A tyrosine on a loop, just beyond a short helix carrying an aspartate, marked the binding site on the probable metalloprotease y4jG from Sinorhizobium fredii.

Target sequence: MSALEDVRTVALPRDCVSTVQAHLRSVGQQGHEGMALWVGVQQDQHFVIAETVIPAQRHIRTSDGVCVMVPAEELHRLNVWLYKRGLTLLAQIHSHPGRAYHSTTDDAYAVATTIGCLSLVVPNFAREPFDFAHVAAYRLDAKANWNEVPSAVLTRMITITS

Starting minibinder, 69 residues: MSLIQKLLKIFEELAKEAIRAGVNPAESSEQLLLAIEAYDKGEISREELVRRFREIAEELRRRIKEALQ

Structure prediction before any mutation:
């Protein structure tokens, strides 16, 4: 059985990128951070993203900033759905108002929690076209630390397909 | 240094512990975030936020202990 941390290459359909972009821009026009997920199938070290999932999500504002939260009931429903479809959650993608980075809040409220998964942060409410050079990317290690994935590595790892 | 920042840093470490034990911290994270929002809106007191945090953390620690047997 292949572990998600063994993934070295990812095929990402263009439509899956477009769906993320559309969602994050839509909620960003309202001043909200958004969240989307990429799910698919792994074979050895290769992962094929099959679908972008937009889970039910709540936008929360606190004196320390804004964040997006996916309710636990929705995560449970999603996990059941993934299991029945034989799909694996590879990545979460969320937006920030400004700079792309992984905050303490992002670490605490991550939706993707399987070792080896990816977390991508899109800057500027996703107003600009999606570009791996401008996202911050992290990978969850076995010690539950989010380790930054450099843009050059991310670009070699993920191939956008037609 | 805000109360919210202190609680989030403590919770981050507990959440990492949960993930290492194979426990998904999402329910606990949801409860904490909603309590923080209620506090920031003035709906609950500082003391009530801390009390809810303690309960959330204790429950998550219990789940971690069970997962590790």
């Amino acid at each position: 059985m292949s572990a998600l941390e063994d993934v070295r290459t990812v095929a990402l359909p263009r439509d899956c990128v477009s769906t993320v972009q559309a969602h994050l821009r839509s909620v960003g026009q309202q001043g909200h951070e958004g969240m989307a997920l990429w799910v698919g199938v792994q074979q050895d070290q290769h992962f094929v993203i099959a679908e972008t999932v937009i889970p039910a999500q709540r936008h929360i504002r606190t004196s320390d900033g804004v964040c997006v939260m996916v309710p636990a009931e929705e995560l449970h429903r999603l996990n059941v759905w993934l299991y029945k479809r034989g799909l694996t959650l590879l990545a979460q993608i969320h937006s920030h108002p400004g700079r792309a980075y992984h905050s303490t809040t992002d670490d605490a409220y991550a939706v993707a929690t399987t070792i080896g998964c990816l977390s991508l942060v899109v800057p500027n409410f996703a107003r600009e076209p999606f570009d791996f050079a401008h996202v911050a990317a992290y990978r969850l290690d076995a010690k539950a630390n989010w380790n930054e994935v450099p843009s050059a590595v991310l670009t070699r790892m993920i191939t956008i397909t037609s | 240094m805000s109360l919210i920042q202190k609680l989030l840093k403590i919770f981050e470490e507990l959440a990492k512990e949960a993930i290492r034990a194979g426990v998904n911290p999402a329910e606990s994270s949801e409860q904490l975030l909603l309590a923080i929002e209620a506090y920031d809106k003035g709906e609950i007191s500082r003391e009530e936020l801390v009390r809810r945090f303690r309960e959330i953390a204790e429950e998550l620690r219990r789940r971690i202990k069970e997962a590790l047997q």

All structures and binding effects here came from computation, with none measured.

That tyrosine, the target's Tyr109, lay against both of the binder's first two helices. Helix 1 also ran past the target's Asp107, Thr113 and Lys143 to Asn145, while helix 2 covered the strands bearing Arg58, Ile60, Thr62 and Met69. Each candidate made one change to the template, meaning the best design so far, and was compared with it.

## Lys9 to Glu

Changing the binder's Lys9 to Glu gave a candidate inferior by the score. The lysine, on helix 1, had only grazed the target's Thr104, yet with glutamate the binder could not be placed reliably. So slight a contact did not explain the result, though extra negative charge near the target's Asp107 may have contributed.

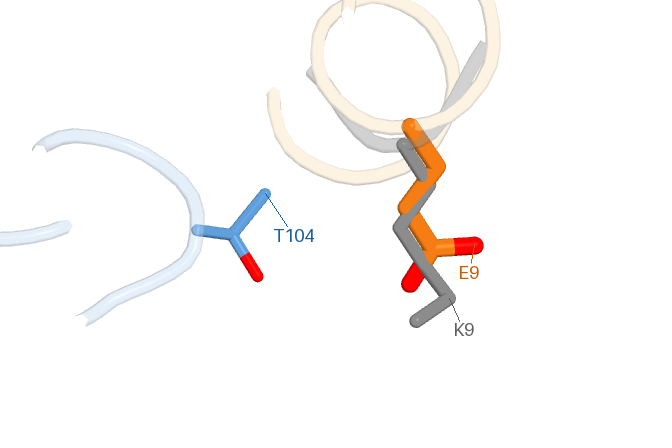
Lys9 to Glu beside the target's Thr104, with the old side chain in gray, the new one in orange and target residues in blue. Dashes in these pictures mark polar contacts in a single prediction; the description keeps to bonds found in a majority of the models.

## Gln5 to Lys

The predicted effect of Gln5 to Lys was neutral. Near the start of helix 1, glutamine had brushed the target's Asp64, and lysine rested against it more fully. The opposite charges formed no salt bridge, however, and the template kept its glutamine.

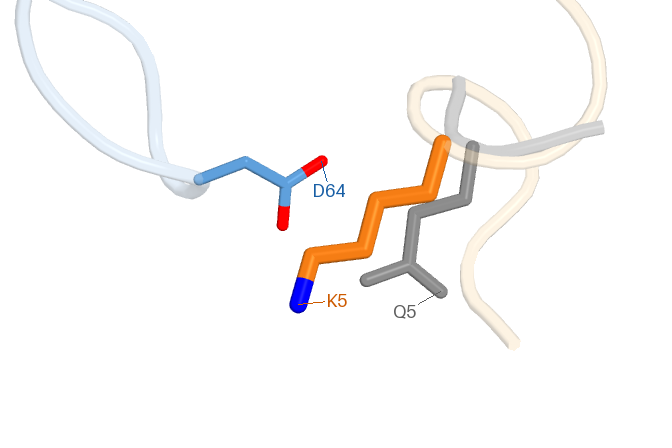
Gln5 to Lys, shown with the target's Asp64.

## Asp40 to Glu

Asp40 to Glu left the score about where it was and was not kept. Either acid, sitting late in helix 2, lay against the target's Thr62 and Ser63 and hydrogen bonded to the Ser63 backbone. Despite small shifts elsewhere, the longer side chain offered the same charge and local contacts, which probably explained the tie.

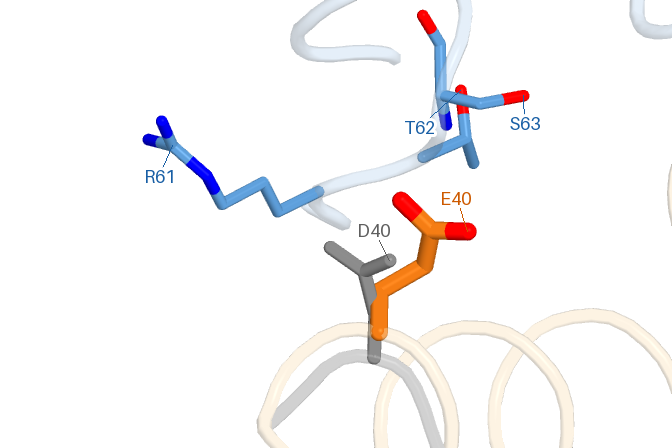
Asp40 to Glu next to the target's Arg61, Thr62 and Ser63.

## Ile19 to Met

Ile19 to Met had a strongly negative predicted effect. The isoleucine on helix 1 had nestled against the target's Thr113 and Ala144, whereas the methionine candidate had no dependable pose. Both residues are hydrophobic, so the spot seemed to need the compact, branched shape of isoleucine, which a longer and more flexible chain lacks.

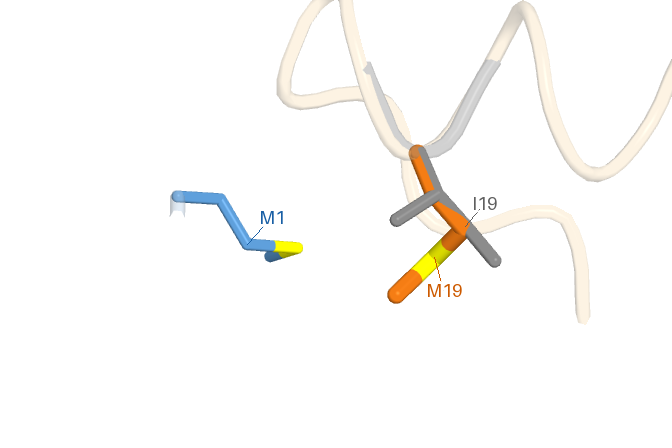
Ile19 to Met with the target's Met1, the old binder overlaid on the new pose.

## Gln69 to Lys

With Gln69 to Lys, the candidate scored level with the template. This last residue of the binder made no lasting contact with the target in either form, so there was apparently little to gain or lose. The starting design remained the template.

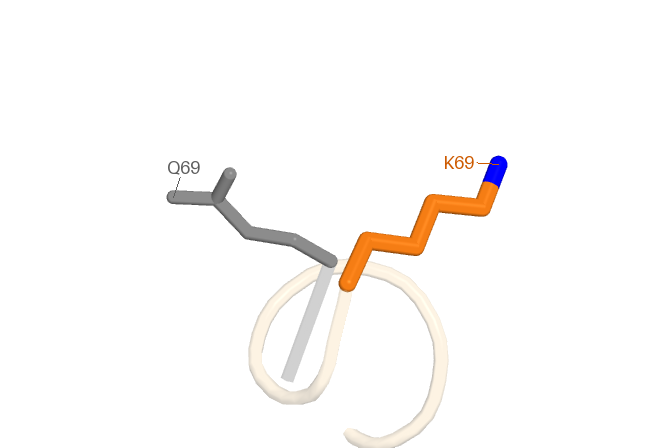
Gln69 to Lys, with no target residue near enough to draw.

## Glu12 to His

Glu12 to His was far superior by the score. The glutamate on helix 1 had pressed against the target's Asp107, putting like charges together. Histidine stayed against Asp107, hydrogen bonded to its backbone and also reached Ala108, while the binder's Leu33 lost touch with the target's Cys67. Relief of repulsion by a largely neutral side chain was a likely cause, although this candidate alone could not separate that from the new contacts. It became the template.

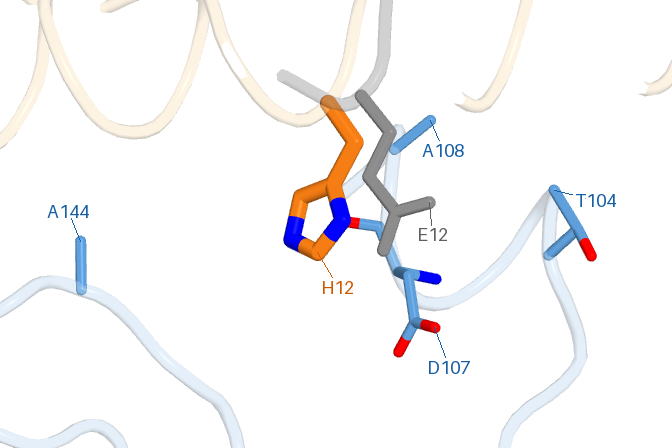
Glu12 to His among the target's Thr104, Asp107, Ala108 and Ala144.

## Asp40 to Leu

The predicted effect of Asp40 to Leu was positive, and the change was carried forward. Leucine kept the contact with the target's Thr62 but gave up Ser63, including the backbone hydrogen bond. A gain despite that loss suggested that the acid had been a liability, perhaps because the same target loop carried Asp64. That reading also fitted the earlier tie with glutamate.

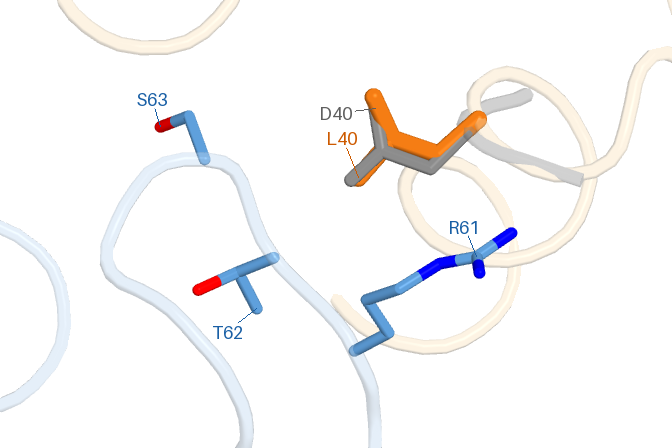
Asp40 to Leu facing the target's Arg61, Thr62 and Ser63.

## Leu40 to Ser

Leu40 to Ser gave a candidate superior by the score, and it became the template. Serine touched the target's Thr62 and Ser63 and restored the hydrogen bond to the Ser63 backbone, now without a charge. Elsewhere, the binder's Ser2 and Ile4 engaged the target's Asp64 and its Leu33 regained Cys67, while its Ser29 lost a hydrogen bond to the Ala108 backbone. A small, neutral hydroxyl plausibly let the binder settle more closely against the Ser63 loop.

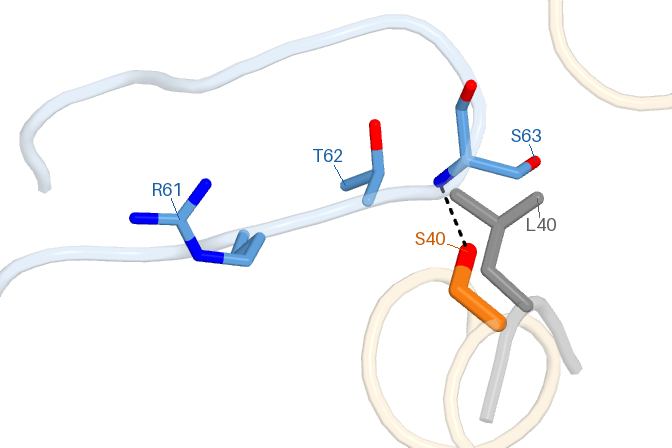
Leu40 to Ser alongside the target's Arg61, Thr62 and Ser63.

## Glu30 to Tyr

By the score, Glu30 to Tyr was inferior. The glutamate on helix 2 had lain on the target's Met69 and Pro71 and hydrogen bonded to the Ala72 backbone. Tyrosine covered Met69, Val70 and Pro71 but lacked that bond. The binder gained contacts at the target's Thr113 and Leu140 and loosened at Cys67 and Ser63, so the ring's added surface apparently did not repay what was lost.

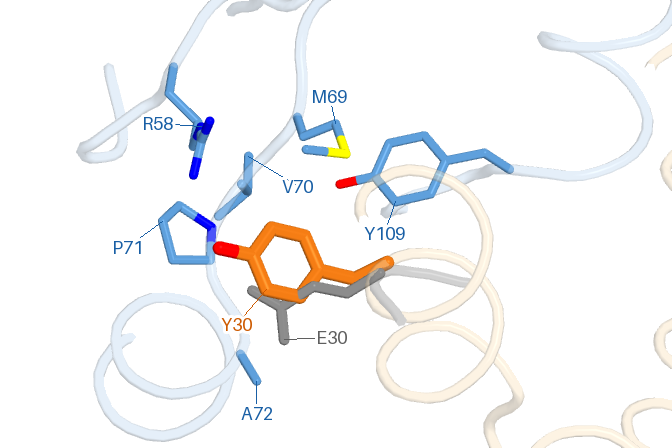
Glu30 to Tyr with the target's Met69, Val70, Pro71 and Ala72, along with Arg58 and Tyr109.

## Lys16 to Glu

Lys16 to Glu produced a large negative predicted effect. From helix 1, lysine had stretched along the target's Ala144 and Asn145 and hydrogen bonded to the latter. With glutamate the binder took a different pose, in which the new side chain bonded to the target's Thr114. A carboxylate cannot stand in for lysine as a hydrogen bond donor, which may have unseated the original arrangement.

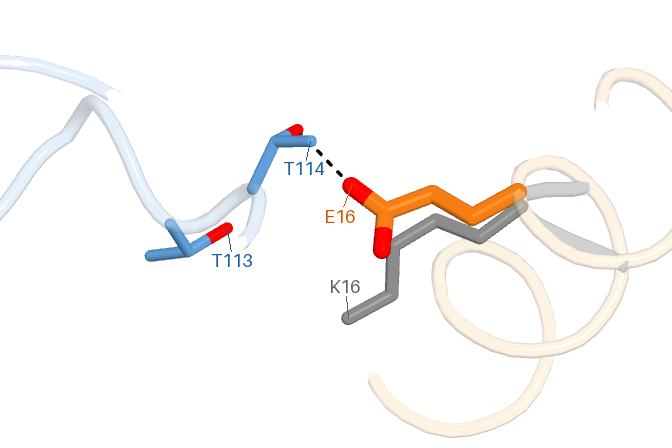
Lys16 to Glu near the target's Thr113 and Thr114, with the old binder superimposed on the new pose.

## Ile4 to Lys

The candidate carrying Ile4 to Lys was far inferior by the score. Isoleucine had rested against the target's Asp64, but lysine formed a salt bridge with the target's Glu73 instead, in an altered pose. That pairing came at the expense of the template's arrangement and presumably could not make up for it.

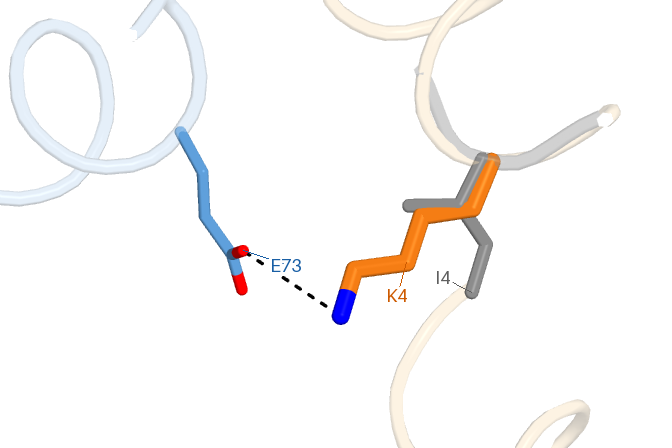
Ile4 to Lys and the target's Glu73, with the old binder laid over the new pose.

## His12 to Leu

For His12 to Leu, the predicted effect was negative. Leucine still touched the target's Asp107 but lost the backbone hydrogen bond and the contact with Ala108. The binder's neighboring Leu8 also shifted from the target's Thr104 and Thr105 to Tyr109. Lacking a charge was evidently not enough, and a purely hydrophobic side chain seemed a poor match for this polar spot.

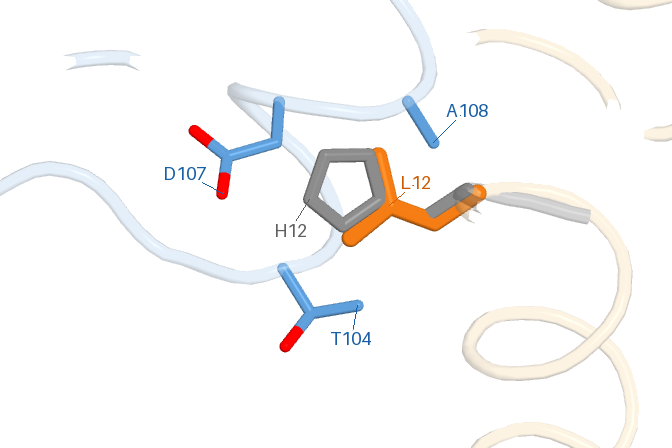
His12 to Leu beside the target's Thr104, Asp107 and Ala108.

## Ile4 to Tyr

Ile4 to Tyr came out inferior by the score. The isoleucine's contact with the target's Asp64 disappeared, the tyrosine found no stable partner, and the pose changed. Together with the lysine result, this suggested that long or bulky side chains fitted poorly at the start of helix 1.

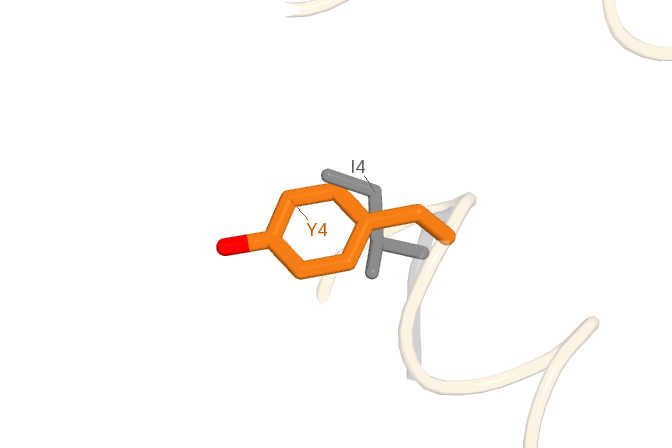
Ile4 to Tyr, with the old binder overlaid on the new pose and no target residue close enough to show.

## His12 to Ser

His12 to Ser made no appreciable difference to the score, and histidine stayed. Serine contacted the target's Asp107 and Ala108 without the backbone hydrogen bond, while the binder's Glu27 and Ser29 gained bonds to the target's His76 and the Ala108 backbone, respectively. Those may have compensated, but the tie suggested that the earlier gain at this position owed much to replacing an acid with a neutral polar residue.

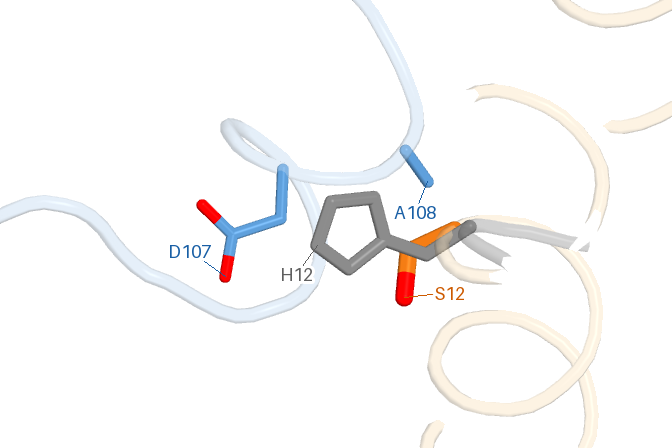
His12 to Ser against the target's Asp107 and Ala108.

## Lys9 to Glu on the later template

Made on the template carrying His12 and Ser40, Lys9 to Glu had a neutral predicted effect and was not adopted. Both side chains merely skimmed the target's Thr104. The same change had hurt the starting design, so perhaps the interface could absorb an added acid once the binder's nearby Glu12 was gone, though the contacts did not establish this.

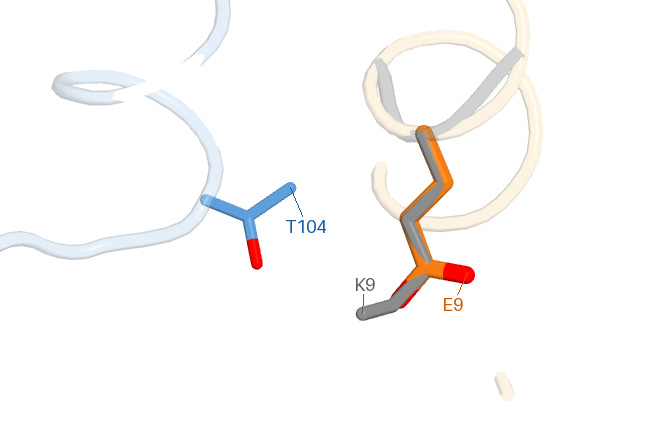
Lys9 to Glu, drawn with the target's Thr104.

## Glu37 to Asp

Shortening Glu37 to Asp made the candidate inferior by the score. Glutamate on helix 2 had lain against the target's Ile60 and formed a salt bridge with Arg58. Aspartate kept the Ile60 contact but lost the bridge, and the binder's Ser2 and Ile4 let go of the target's Asp64. With the charge unchanged, the likely problem was reach.

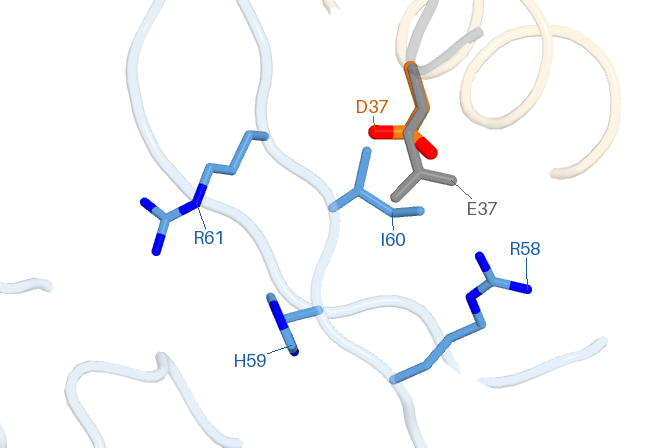
Glu37 to Asp by the target's Arg58, His59, Ile60 and Arg61.

## Ile4 to Ser

Ile4 to Ser was on a par with the template, which kept its isoleucine. Serine made only glancing contact with the target's Asp64, but the binder's Gln5 moved against that residue. Position 4 therefore seemed to tolerate a smaller side chain more readily than a longer one.

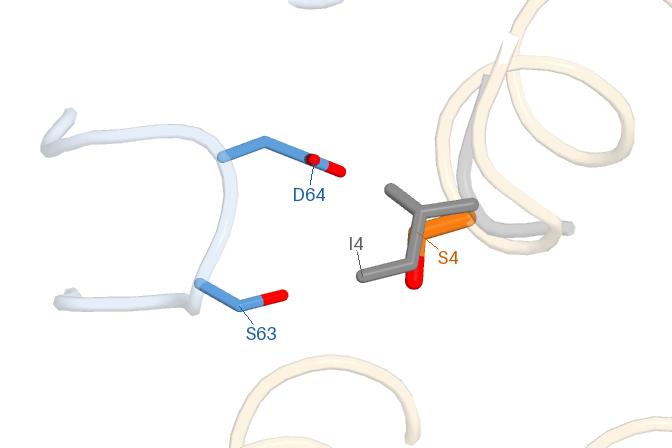
Ile4 to Ser near the target's Ser63 and Asp64.

## The final design and what the target wanted

The best design was the candidate made by Leu40 to Ser. It differed from the start by Glu12 to His and Asp40 to Ser, was far superior to it by the score, and had a confidently predicted interface.

Final sequence: MSLIQKLLKIFHELAKEAIRAGVNPAESSEQLLLAIEAYSKGEISREELVRRFREIAEELRRRIKEALQ

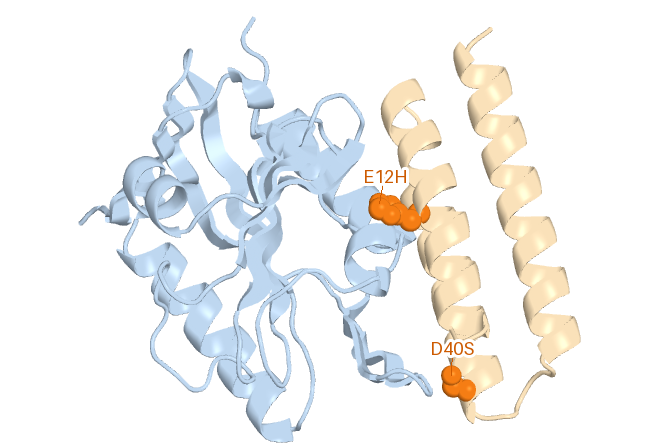
The whole final complex, with the target in pale blue, the binder in pale orange and the side chains that differ from the start as orange spheres.

The predictions favored neutral polar side chains where the binder approached the target's aspartates. At binder position 12, facing Asp107, histidine or serine served best. At position 40, beside the loop holding Ser63 and Asp64, serine ranked above leucine, and leucine above aspartate, which glutamate had only matched.

On helix 1, they also favored a compact, branched Ile19 against the target's Thr113 and Ala144, and Lys16 as a donor to Asn145. On helix 2, acids were preferred where they had partners: Glu30 for the target's Ala72 backbone, and Glu37 for its reach to Arg58. The binder's Leu8, Leu33, Leu34 and Ile36 supplied hydrophobic contact and its Arg20 bonded to the target's Lys143 backbone, although none of these was varied.

By the same predictions, the things to avoid in the binder were an acid at 12, 16 or 40, leucine at 12, methionine at 19, tyrosine at 30, a shortened acid at 37, and a long or bulky side chain at 4.